# Substitutions in a minibinder against a Comamonas HK97 gp10 family phage protein

The target was an HK97 gp10 family phage protein from Comamonas.

Target sequence: MLKLDLDLKKVTQKLDGITKATQEAVRPAAQAGAQVLYERVRQEAPVSKAAHNFHIEGRVYGPFKPGSLRDSVYQVYAQGKSNNRKATYEVSFNHSEAPYGFMVLRGTSQLPANDFIGRAYDIASTAAAVVVKTRLENSIKKAK

Starting binder sequence: EEAAEEANKAAAKELKKILKEYKKEVSKLAKKIKKEVKKGSKGAKSLAKKLKKLKKKLRKFENYVKSLASD

The predicted pose of the binder on its target:
Amino acid sequence: MLKLDLDLKKVTQKLDGITKATQEAVRPAAQAGAQVLYERVRQEAPVSKAAHNFHIEGRVYGPFKPGSLRDSVYQVYAQGKSNNRKATYEVSFNHSEAPYGFMVLRGTSQLPANDFIGRAYDIASTAAAVVVKTRLENSIKKAK
Amino acid sequence: EEAAEEANKAAAKELKKILKEYKKEVSKLAKKIKKEVKKGSKGAKSLAKKLKKLKKKLRKFENYVKSLASD
């Protein structure tokens, strides 16, 4: 009886351990993948050589330092899209720090479109997926 | 988001392998505990209760693994 009780405890502890480790690994794995995309978006964001202004709906915004759009890029945990099974991180830019970012993305009559977010996704999405997969698999293997 | 879906499917595959191993261990323990209950061994009923709780936890984990694959 004592041996069976110990064997039951051992299996219970292993199950509890792997359950907890998997649930705890989802967010760090997603964050690691989001980091890959985040870094690529910053790399693809246009950086002017000098400060300049933007005209948005009759308003003039600026001057903006070189790199202000790149520096406004962020990643954030999307609580509303996340749960025990899924951790969602979003990569975007801060509209308050770089309100002209939409004009860069879509372009204007004076400025060609530059979809630096879409381009970064196209370049880095596979690498980001590999990072998420590898990180999660390693965490599960560690918890065996 | 598409990257997370592929990662969840890969994780579900690994967890399904682990789940199969744990199901086998639980099945072995269930057989041993059933034999001890039939013999009227002391404490066998208590172990059967603990086994029932473990089976419940295993079912919850299996459902979690399935939800990873379907997202």

All structures, and every judgement that a substitution strengthened, weakened or preserved binding, were computed rather than measured.

## 1. L15F, E25Y and L29P

The predicted outcome of L15F, E25Y and L29P for engagement of the target was a loss. In the binder's first helix, Leu15 had rested against target Ile18 and Ile140, Glu25 had grazed target Val11, and Leu29 had met target Asp7 and Leu8. The variant could not be placed reliably, so its contacts were unknown. A mid-helix proline probably disrupted backbone hydrogen bonding, although the new aromatic rings may also have contributed. The starting design remained the incumbent.

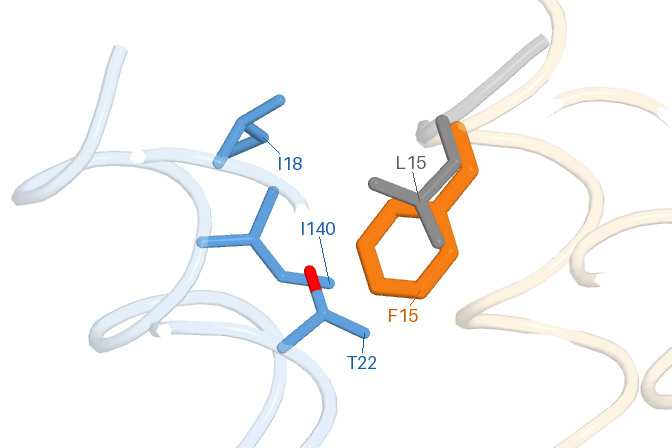
L15F, with the variant overlaid on the earlier pose, showing the old side chain in gray, the new in orange, and target Ile18, Thr22 and Ile140 in blue. In every panel, a dashed line is a polar contact in that particular model; a bond that most other predictions lack is treated as absent in the text.

## 2. A3P

On this prediction, A3P would make binding stronger. Near the start of the binder's first helix, Ala3 had contacted target Ala129, whereas Pro3 only brushed target Leu37, Tyr121 and Ser125. These light contacts did not explain the gain. Proline is well tolerated in the first turn of a helix and may have steadied this end of the binder. The variant became the incumbent.

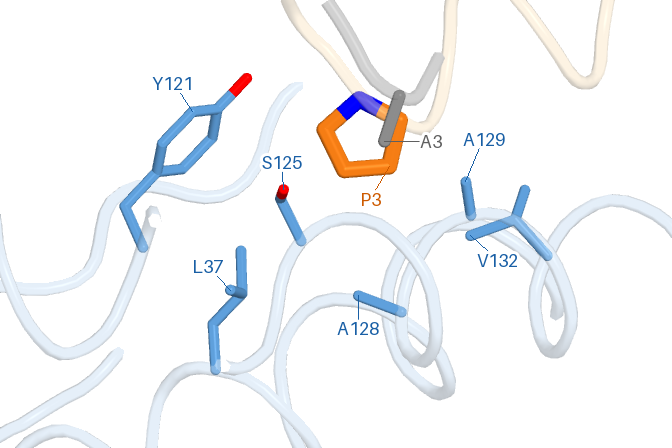
A3P beside target Leu37, Tyr121, Ser125 and Ala129.

## 3. P3S and A44G

With P3S and A44G, the complex was expected to form less readily. Binder Ser3 traded the proline's contacts for a glancing one with target Val91, while position 44, in the second helix, still grazed target Met1. Binder Leu15 lost target Ile140, although binder Asn8 and Ala10 gained contacts. Both substitutions may have loosened the backbone, and their effects could not be separated. Neither was kept.

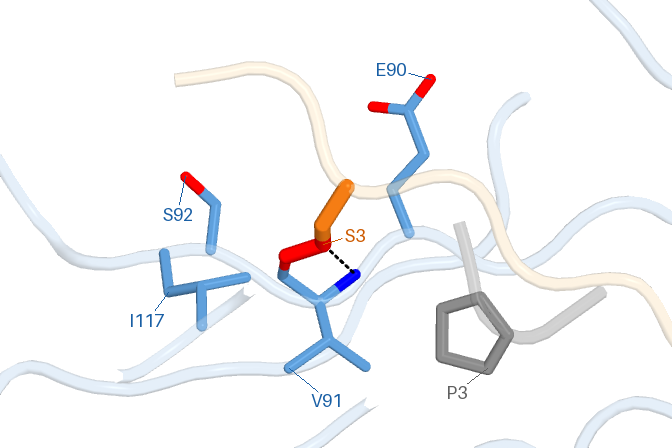
P3S, with the old binder overlaid on the new pose, near target Glu90, Val91 and Ser92.

## 4. E36S

The computed outcome of E36S for target engagement was essentially no change. Late in the binder's first helix, serine contacted target Met1 as glutamate had, suggesting that this contact needed neither length nor negative charge. The incumbent kept Glu36.

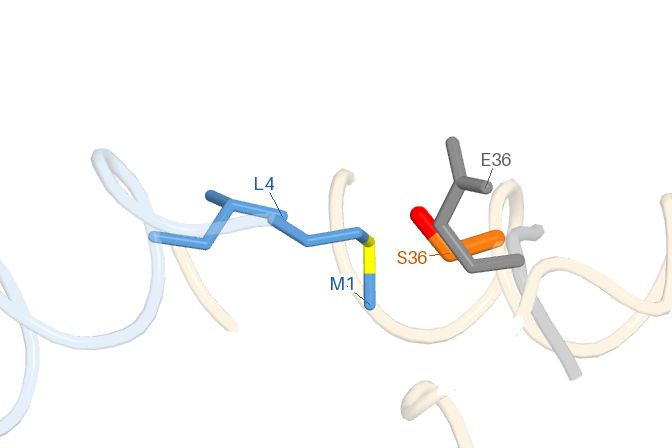
E36S beside target Met1 and Leu4.

## 5. P3A, Y22L and K50Q

As modelled, P3A, Y22L and K50Q would make binding far weaker. The restored binder Ala3 lay against target Leu37, and Leu22, midway along the first helix, kept tyrosine's partners, target Lys14 and Leu15. In the second helix, Gln50 contacted target Leu8 but lacked lysine's salt bridge to target Asp5. Binder Tyr64 also lost target Gln23. Removing the proline, the aromatic ring or the charge pair could each have been costly. The incumbent stood.

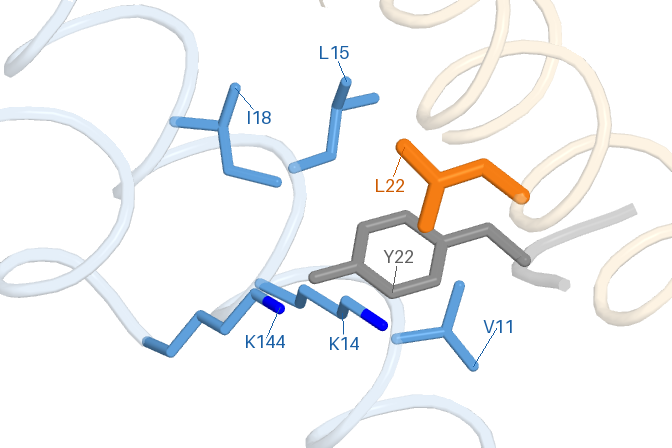
Y22L beside target Val11, Lys14, Leu15 and Ile18.

## 6. E2K, N8D and L47F

After E2K, N8D and L47F, the complex was predicted to form less readily. Binder position 2 lost its faint contact with target Thr88. Binder Asn8 had hydrogen-bonded to the backbone of target Arg85, whereas Asp8, lacking the amide donor, lay against target Lys86. In the second helix, binder Phe47 retained leucine's contacts with target Met1, Leu4, Asp5 and Leu8. The missing hydrogen bond was one possible cause, but no substitution was isolated, and none was kept.

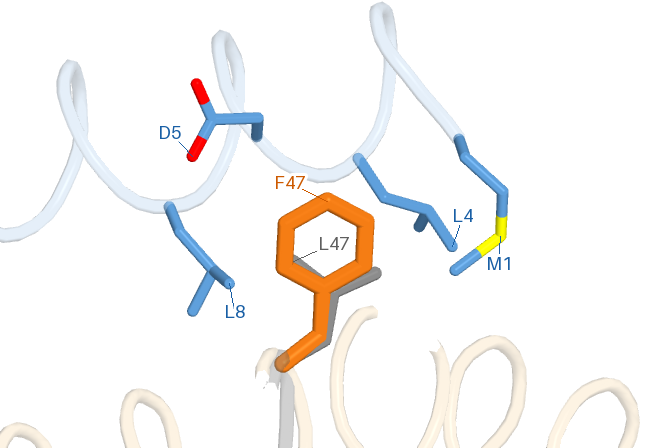
L47F among target Met1, Leu4, Asp5 and Leu8.

## 7. Y64W and L68M

The predicted result of Y64W and L68M was improved engagement of the target. Near the end of the binder's second helix, Trp64 preserved tyrosine's contacts with target Thr22, Gln23 and Arg85 and its hydrogen bond to the backbone of target Asn84, while also reaching target Val26. Binder Met68 met target Leu136, where leucine had met Arg85. The larger indole and the flexible methionine may both have covered more nonpolar surface, though neither could be credited alone. Both were carried forward.

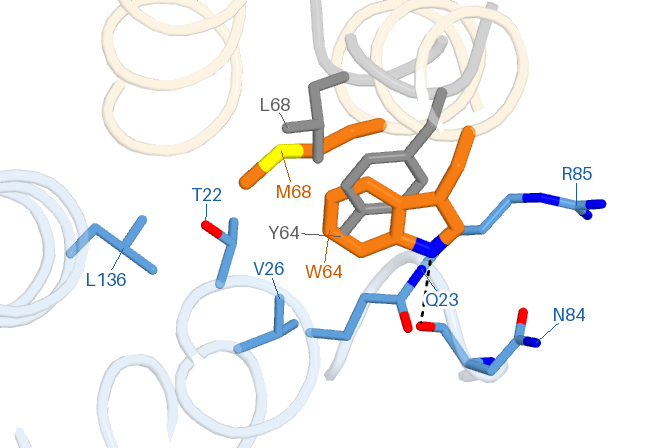
Y64W and L68M with target Thr22, Gln23, Val26, Asn84, Arg85 and Leu136.

## 8. A4F and S67A

According to the prediction, A4F and S67A would weaken binding. Early in the binder's first helix, Ala4 had grazed target Ala30, Ala87 and Val132. Phe4 pressed against target Leu37, Ala128 and Val132, but binder Pro3 lost target Ala128 and Ala129, and binder Glu25 lost target Val11. Binder Ala67 stayed against target Arg85 without serine's hydrogen bond. Either crowding by the ring or loss of that bond could have been responsible. The incumbent was retained.

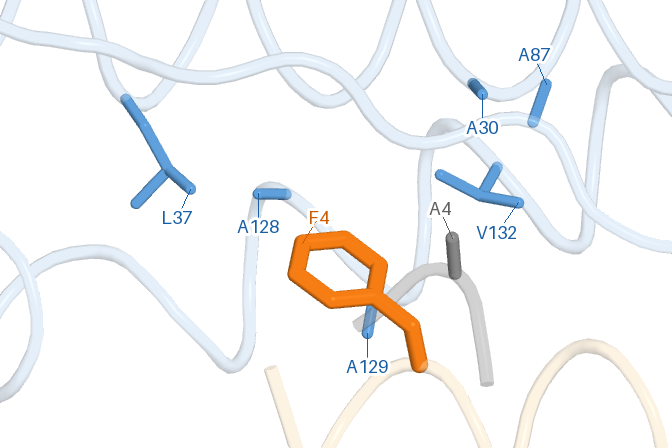
A4F among target Ala30, Leu37, Ala128 and Val132.

## 9. Y22L and L47W

With Y22L and L47W, the complex was expected to form far less readily. Binder Leu22 still met target Lys14 and Leu15. Binder Trp47 contacted target Met1, Leu4 and Leu8, where the incumbent's leucine met Met1 and Asp5. The binder's Leu15 and Ile18 both lost target Ile18, and its Lys50 lost target Leu8, suggesting that packing had been disturbed near both sites. Neither substitution was adopted.

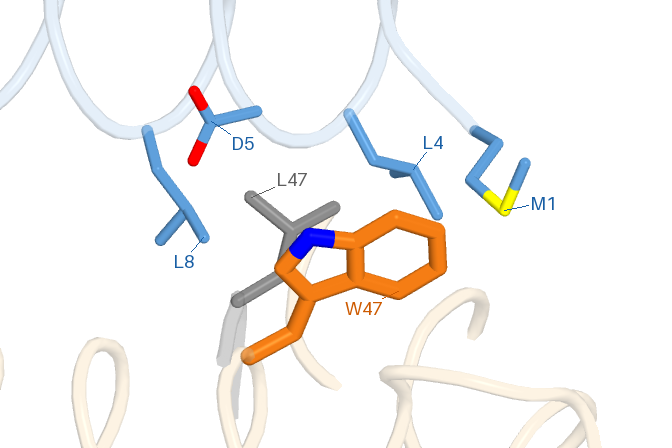
L47W beside target Met1, Leu4, Asp5 and Leu8.

## 10. A4F

The modelled outcome of A4F alone was a loss of target engagement. Binder Phe4 replaced alanine's light contacts with packing against target Gly33, Leu37, Ala128, Ala129 and Val132. However, binder Pro3, Glu25 and Leu51 lost target Ala128, Val11 and Leu8, respectively. The ring may have acted as a wedge, gaining local contact while shifting the rest of the binder. The incumbent kept Ala4.

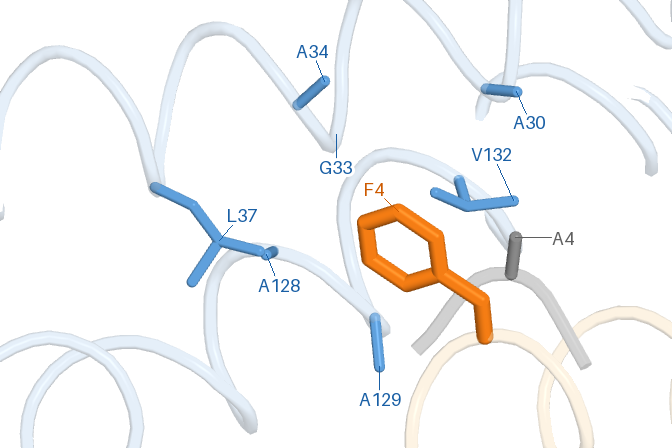
A4F with target Gly33, Leu37, Ala128, Ala129 and Val132.

## 11. A4F and L47W

On this prediction, A4F together with L47W would make binding weaker. Binder Phe4 lay against target Ala30, Gly33 and Val132, and binder Trp47 added target Leu4 and Leu8 to leucine's contacts. Binder Ile33 gained target Leu8, but binder Pro3, Glu25 and Lys50 lost target Ala128, Val11 and Leu8, respectively. Added bulk again appeared to displace existing contacts, and the incumbent was unchanged.

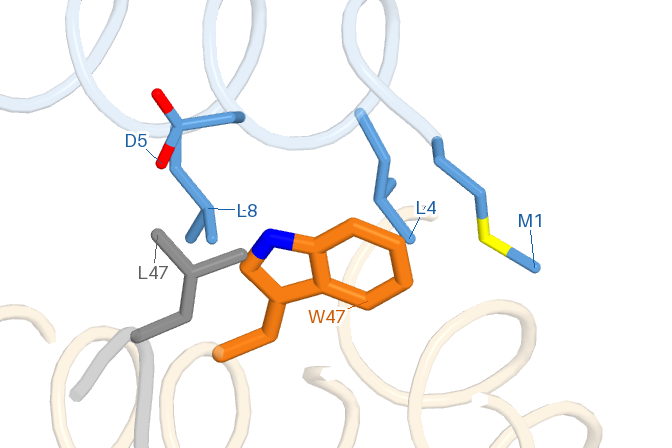
L47W with target Met1, Leu4, Asp5 and Leu8.

## 12. S41L

After S41L, the complex was computed to form less readily. In the loop joining the binder's helices, Ser41 had brushed target Met1, whereas leucine found no lasting partner. Binder Pro3 lost target Ser125, and binder Phe61 lost target Ile18. A small polar residue may have suited the turn better, although the local contacts did not explain these distant changes. Ser41 was retained.

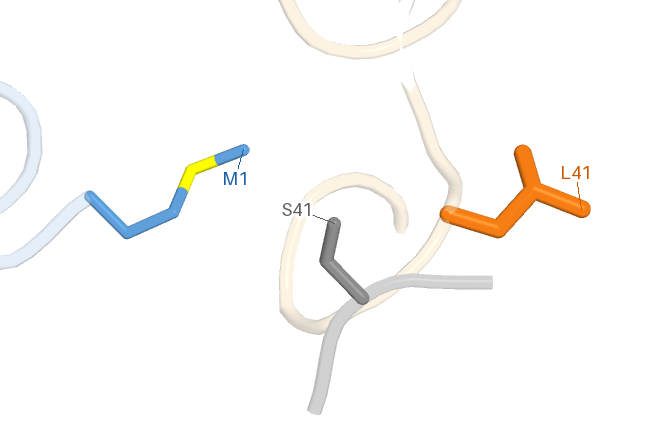
S41L shown with target Met1.

## 13. L47W

For target engagement, the predicted outcome of L47W alone was a loss. Binder Trp47 kept target Met1 and exchanged target Asp5 for Leu4 and Leu8, both of which binder Ile33 also gained. Meanwhile, binder Lys50 lost target Leu8 and binder Glu25 lost target Val11. The indole suited this largely nonpolar patch chemically but may have been too large to leave the surrounding packing intact. The incumbent kept Leu47.

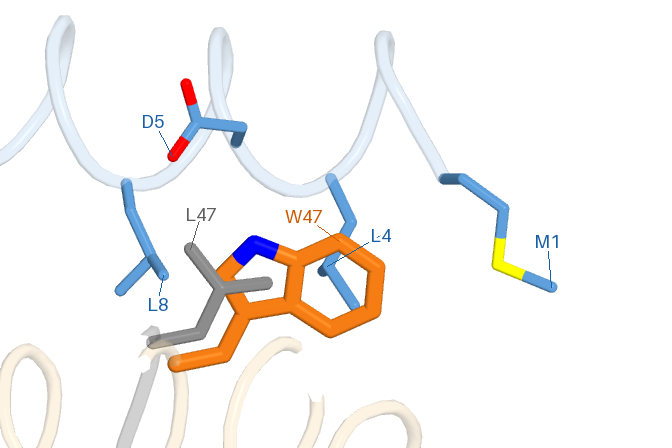
L47W near target Met1, Leu4, Asp5 and Leu8.

## 14. M68F

As computed, M68F would make binding weaker. Binder Met68 had reached target Leu136, whereas Phe68 lay against target Val26, and binder Phe61 lost target Ile18. The rigid ring perhaps could not follow methionine's path and settled on a residue already contacted by binder Trp64. Met68 was retained.

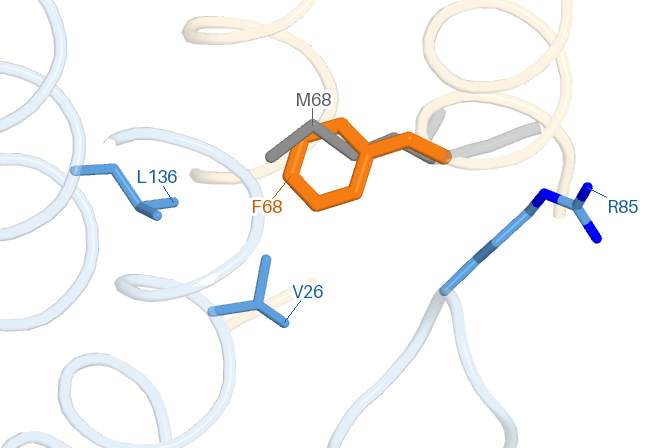
M68F beside target Val26, Arg85 and Leu136.

## 15. L15A and S67D

With L15A and S67D, the complex was predicted to form less readily. Binder Leu15 had bridged target Ile18 and Ile140, but alanine only grazed the latter. Binder Asp67 remained against target Arg85, yet lost the hydrogen bond and formed no salt bridge despite the opposite charges. Packing shifted elsewhere too, with binder Tyr22 gaining target Ile18 and binder Phe61 losing target Leu15. Loss of the hydrophobic bridge was a plausible cause, though it was not isolated. The incumbent stood.

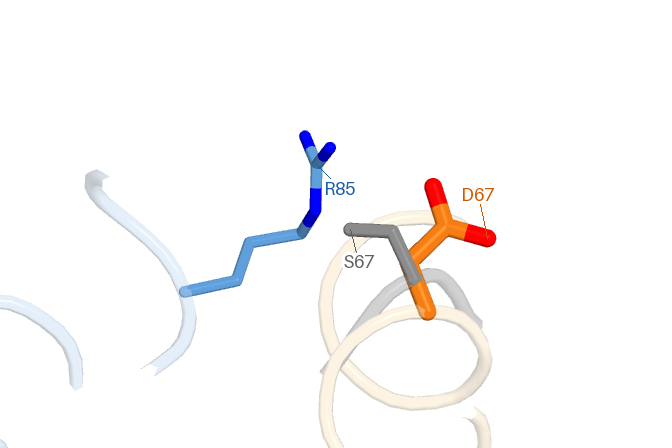
S67D beside target Arg85.

## 16. E14L, G43K and D71Q

The computed outcome of E14L, G43K and D71Q for target engagement was an improvement. In the binder's first helix, Glu14 had only brushed target Ile140 and Lys144, whereas Leu14 settled against target Glu137, Ile140 and Lys141. Leucine plausibly suited the isoleucine and the aliphatic stems of its charged neighbours. Early in the second helix, binder Lys43 made fuller contact with target Met1 than glycine had. The binder's terminal Gln71 stayed against target Lys86 but lost a backbone hydrogen bond to it. Binder Glu25 also gained a salt bridge to target Lys14, and binder Ala44 closed onto target Met1. The contributions could not be separated, and all three substitutions entered the incumbent.

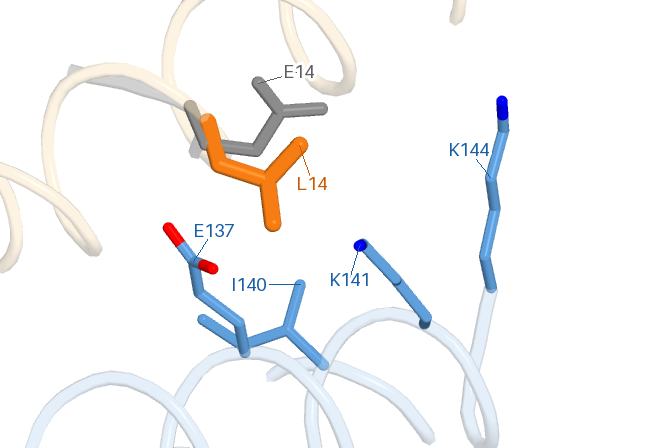
E14L with target Glu137, Ile140, Lys141 and Lys144.

## 17. Y22L

On this prediction, Y22L alone would make binding far weaker. Binder Leu22 contacted target Lys14 and Leu15 just as tyrosine had, so the local partners did not explain the size of the loss. Farther away, binder Pro3 moved from target Ala128 and Ala129 to Tyr121, binder Ala7 lost target Lys133, and binder Leu29 gained target Val11. The broad ring may have helped seat the whole helix. Every variant containing Y22L fared far worse than its incumbent, and Tyr22 was kept.

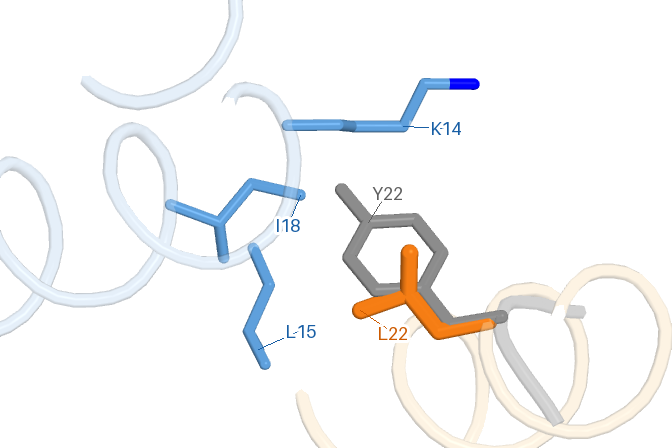
Y22L, with the old binder overlaid on the new pose, beside target Lys14, Leu15 and Ile18.

## 18. S67A

After S67A, the complex was expected to form about as readily. In this incumbent, binder Ser67 lay against target Arg85 without the earlier hydrogen bond. Alanine preserved that contact, and binder Gln71 also reached the arginine. The hydroxyl therefore seemed dispensable in this background. The substitution was not carried forward.

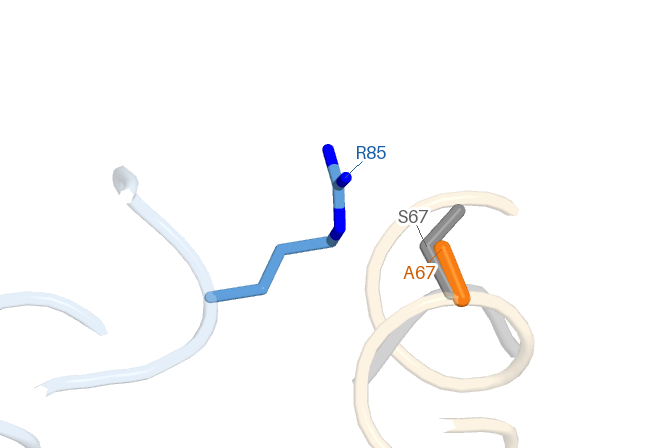
S67A beside target Arg85.

## The best design and what the predictions favored

The best design carried A3P, E14L, G43K, Y64W, L68M and D71Q. It was predicted to bind far better than the starting design, with a confidently modelled interface.

Final binder sequence: EEPAEEANKAAAKLLKKILKEYKKEVSKLAKKIKKEVKKGSKKAKSLAKKLKKLKKKLRKFENWVKSMASQ

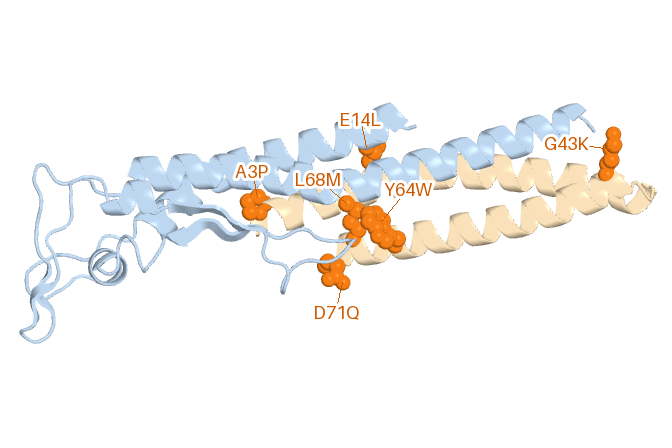
The final complex, with the target in pale blue, the binder in pale orange and the side chains that differ from the start as orange spheres.

The predictions favored two helices presenting a largely hydrophobic face to the target's N-terminal helical stretch, from Leu4 to Val26. Binder Leu15, Ile18, Tyr22, Leu29, Leu47, Leu54, Leu58, Phe61 and Trp64 formed that face, with the clearest evidence for tyrosine at position 22. Alongside it, binder Glu25, Lys50 and Lys57 formed salt bridges with target Lys14, Asp5 and Asp16, respectively, although none was tested alone.

Against the target's C-terminal helix, the favored binder had proline at position 3 and small alanines at 4, 7, 10 and 11. Leucine at 14, lysine at 43, tryptophan at 64, methionine at 68 and glutamine at 71 were supported only in combinations, and Met68 no longer made a clear contact in the final model. Position 36 tolerated serine, and position 67 tolerated alanine.

The predictions argued most strongly against leucine at binder position 22. They also disfavored phenylalanine at 4 or 68, tryptophan at 47, leucine at loop position 41 and, less certainly, proline in mid-helix. Larger side chains tended to be favored where they extended the existing packing, and disfavored where they gained contacts at the expense of other binder residues.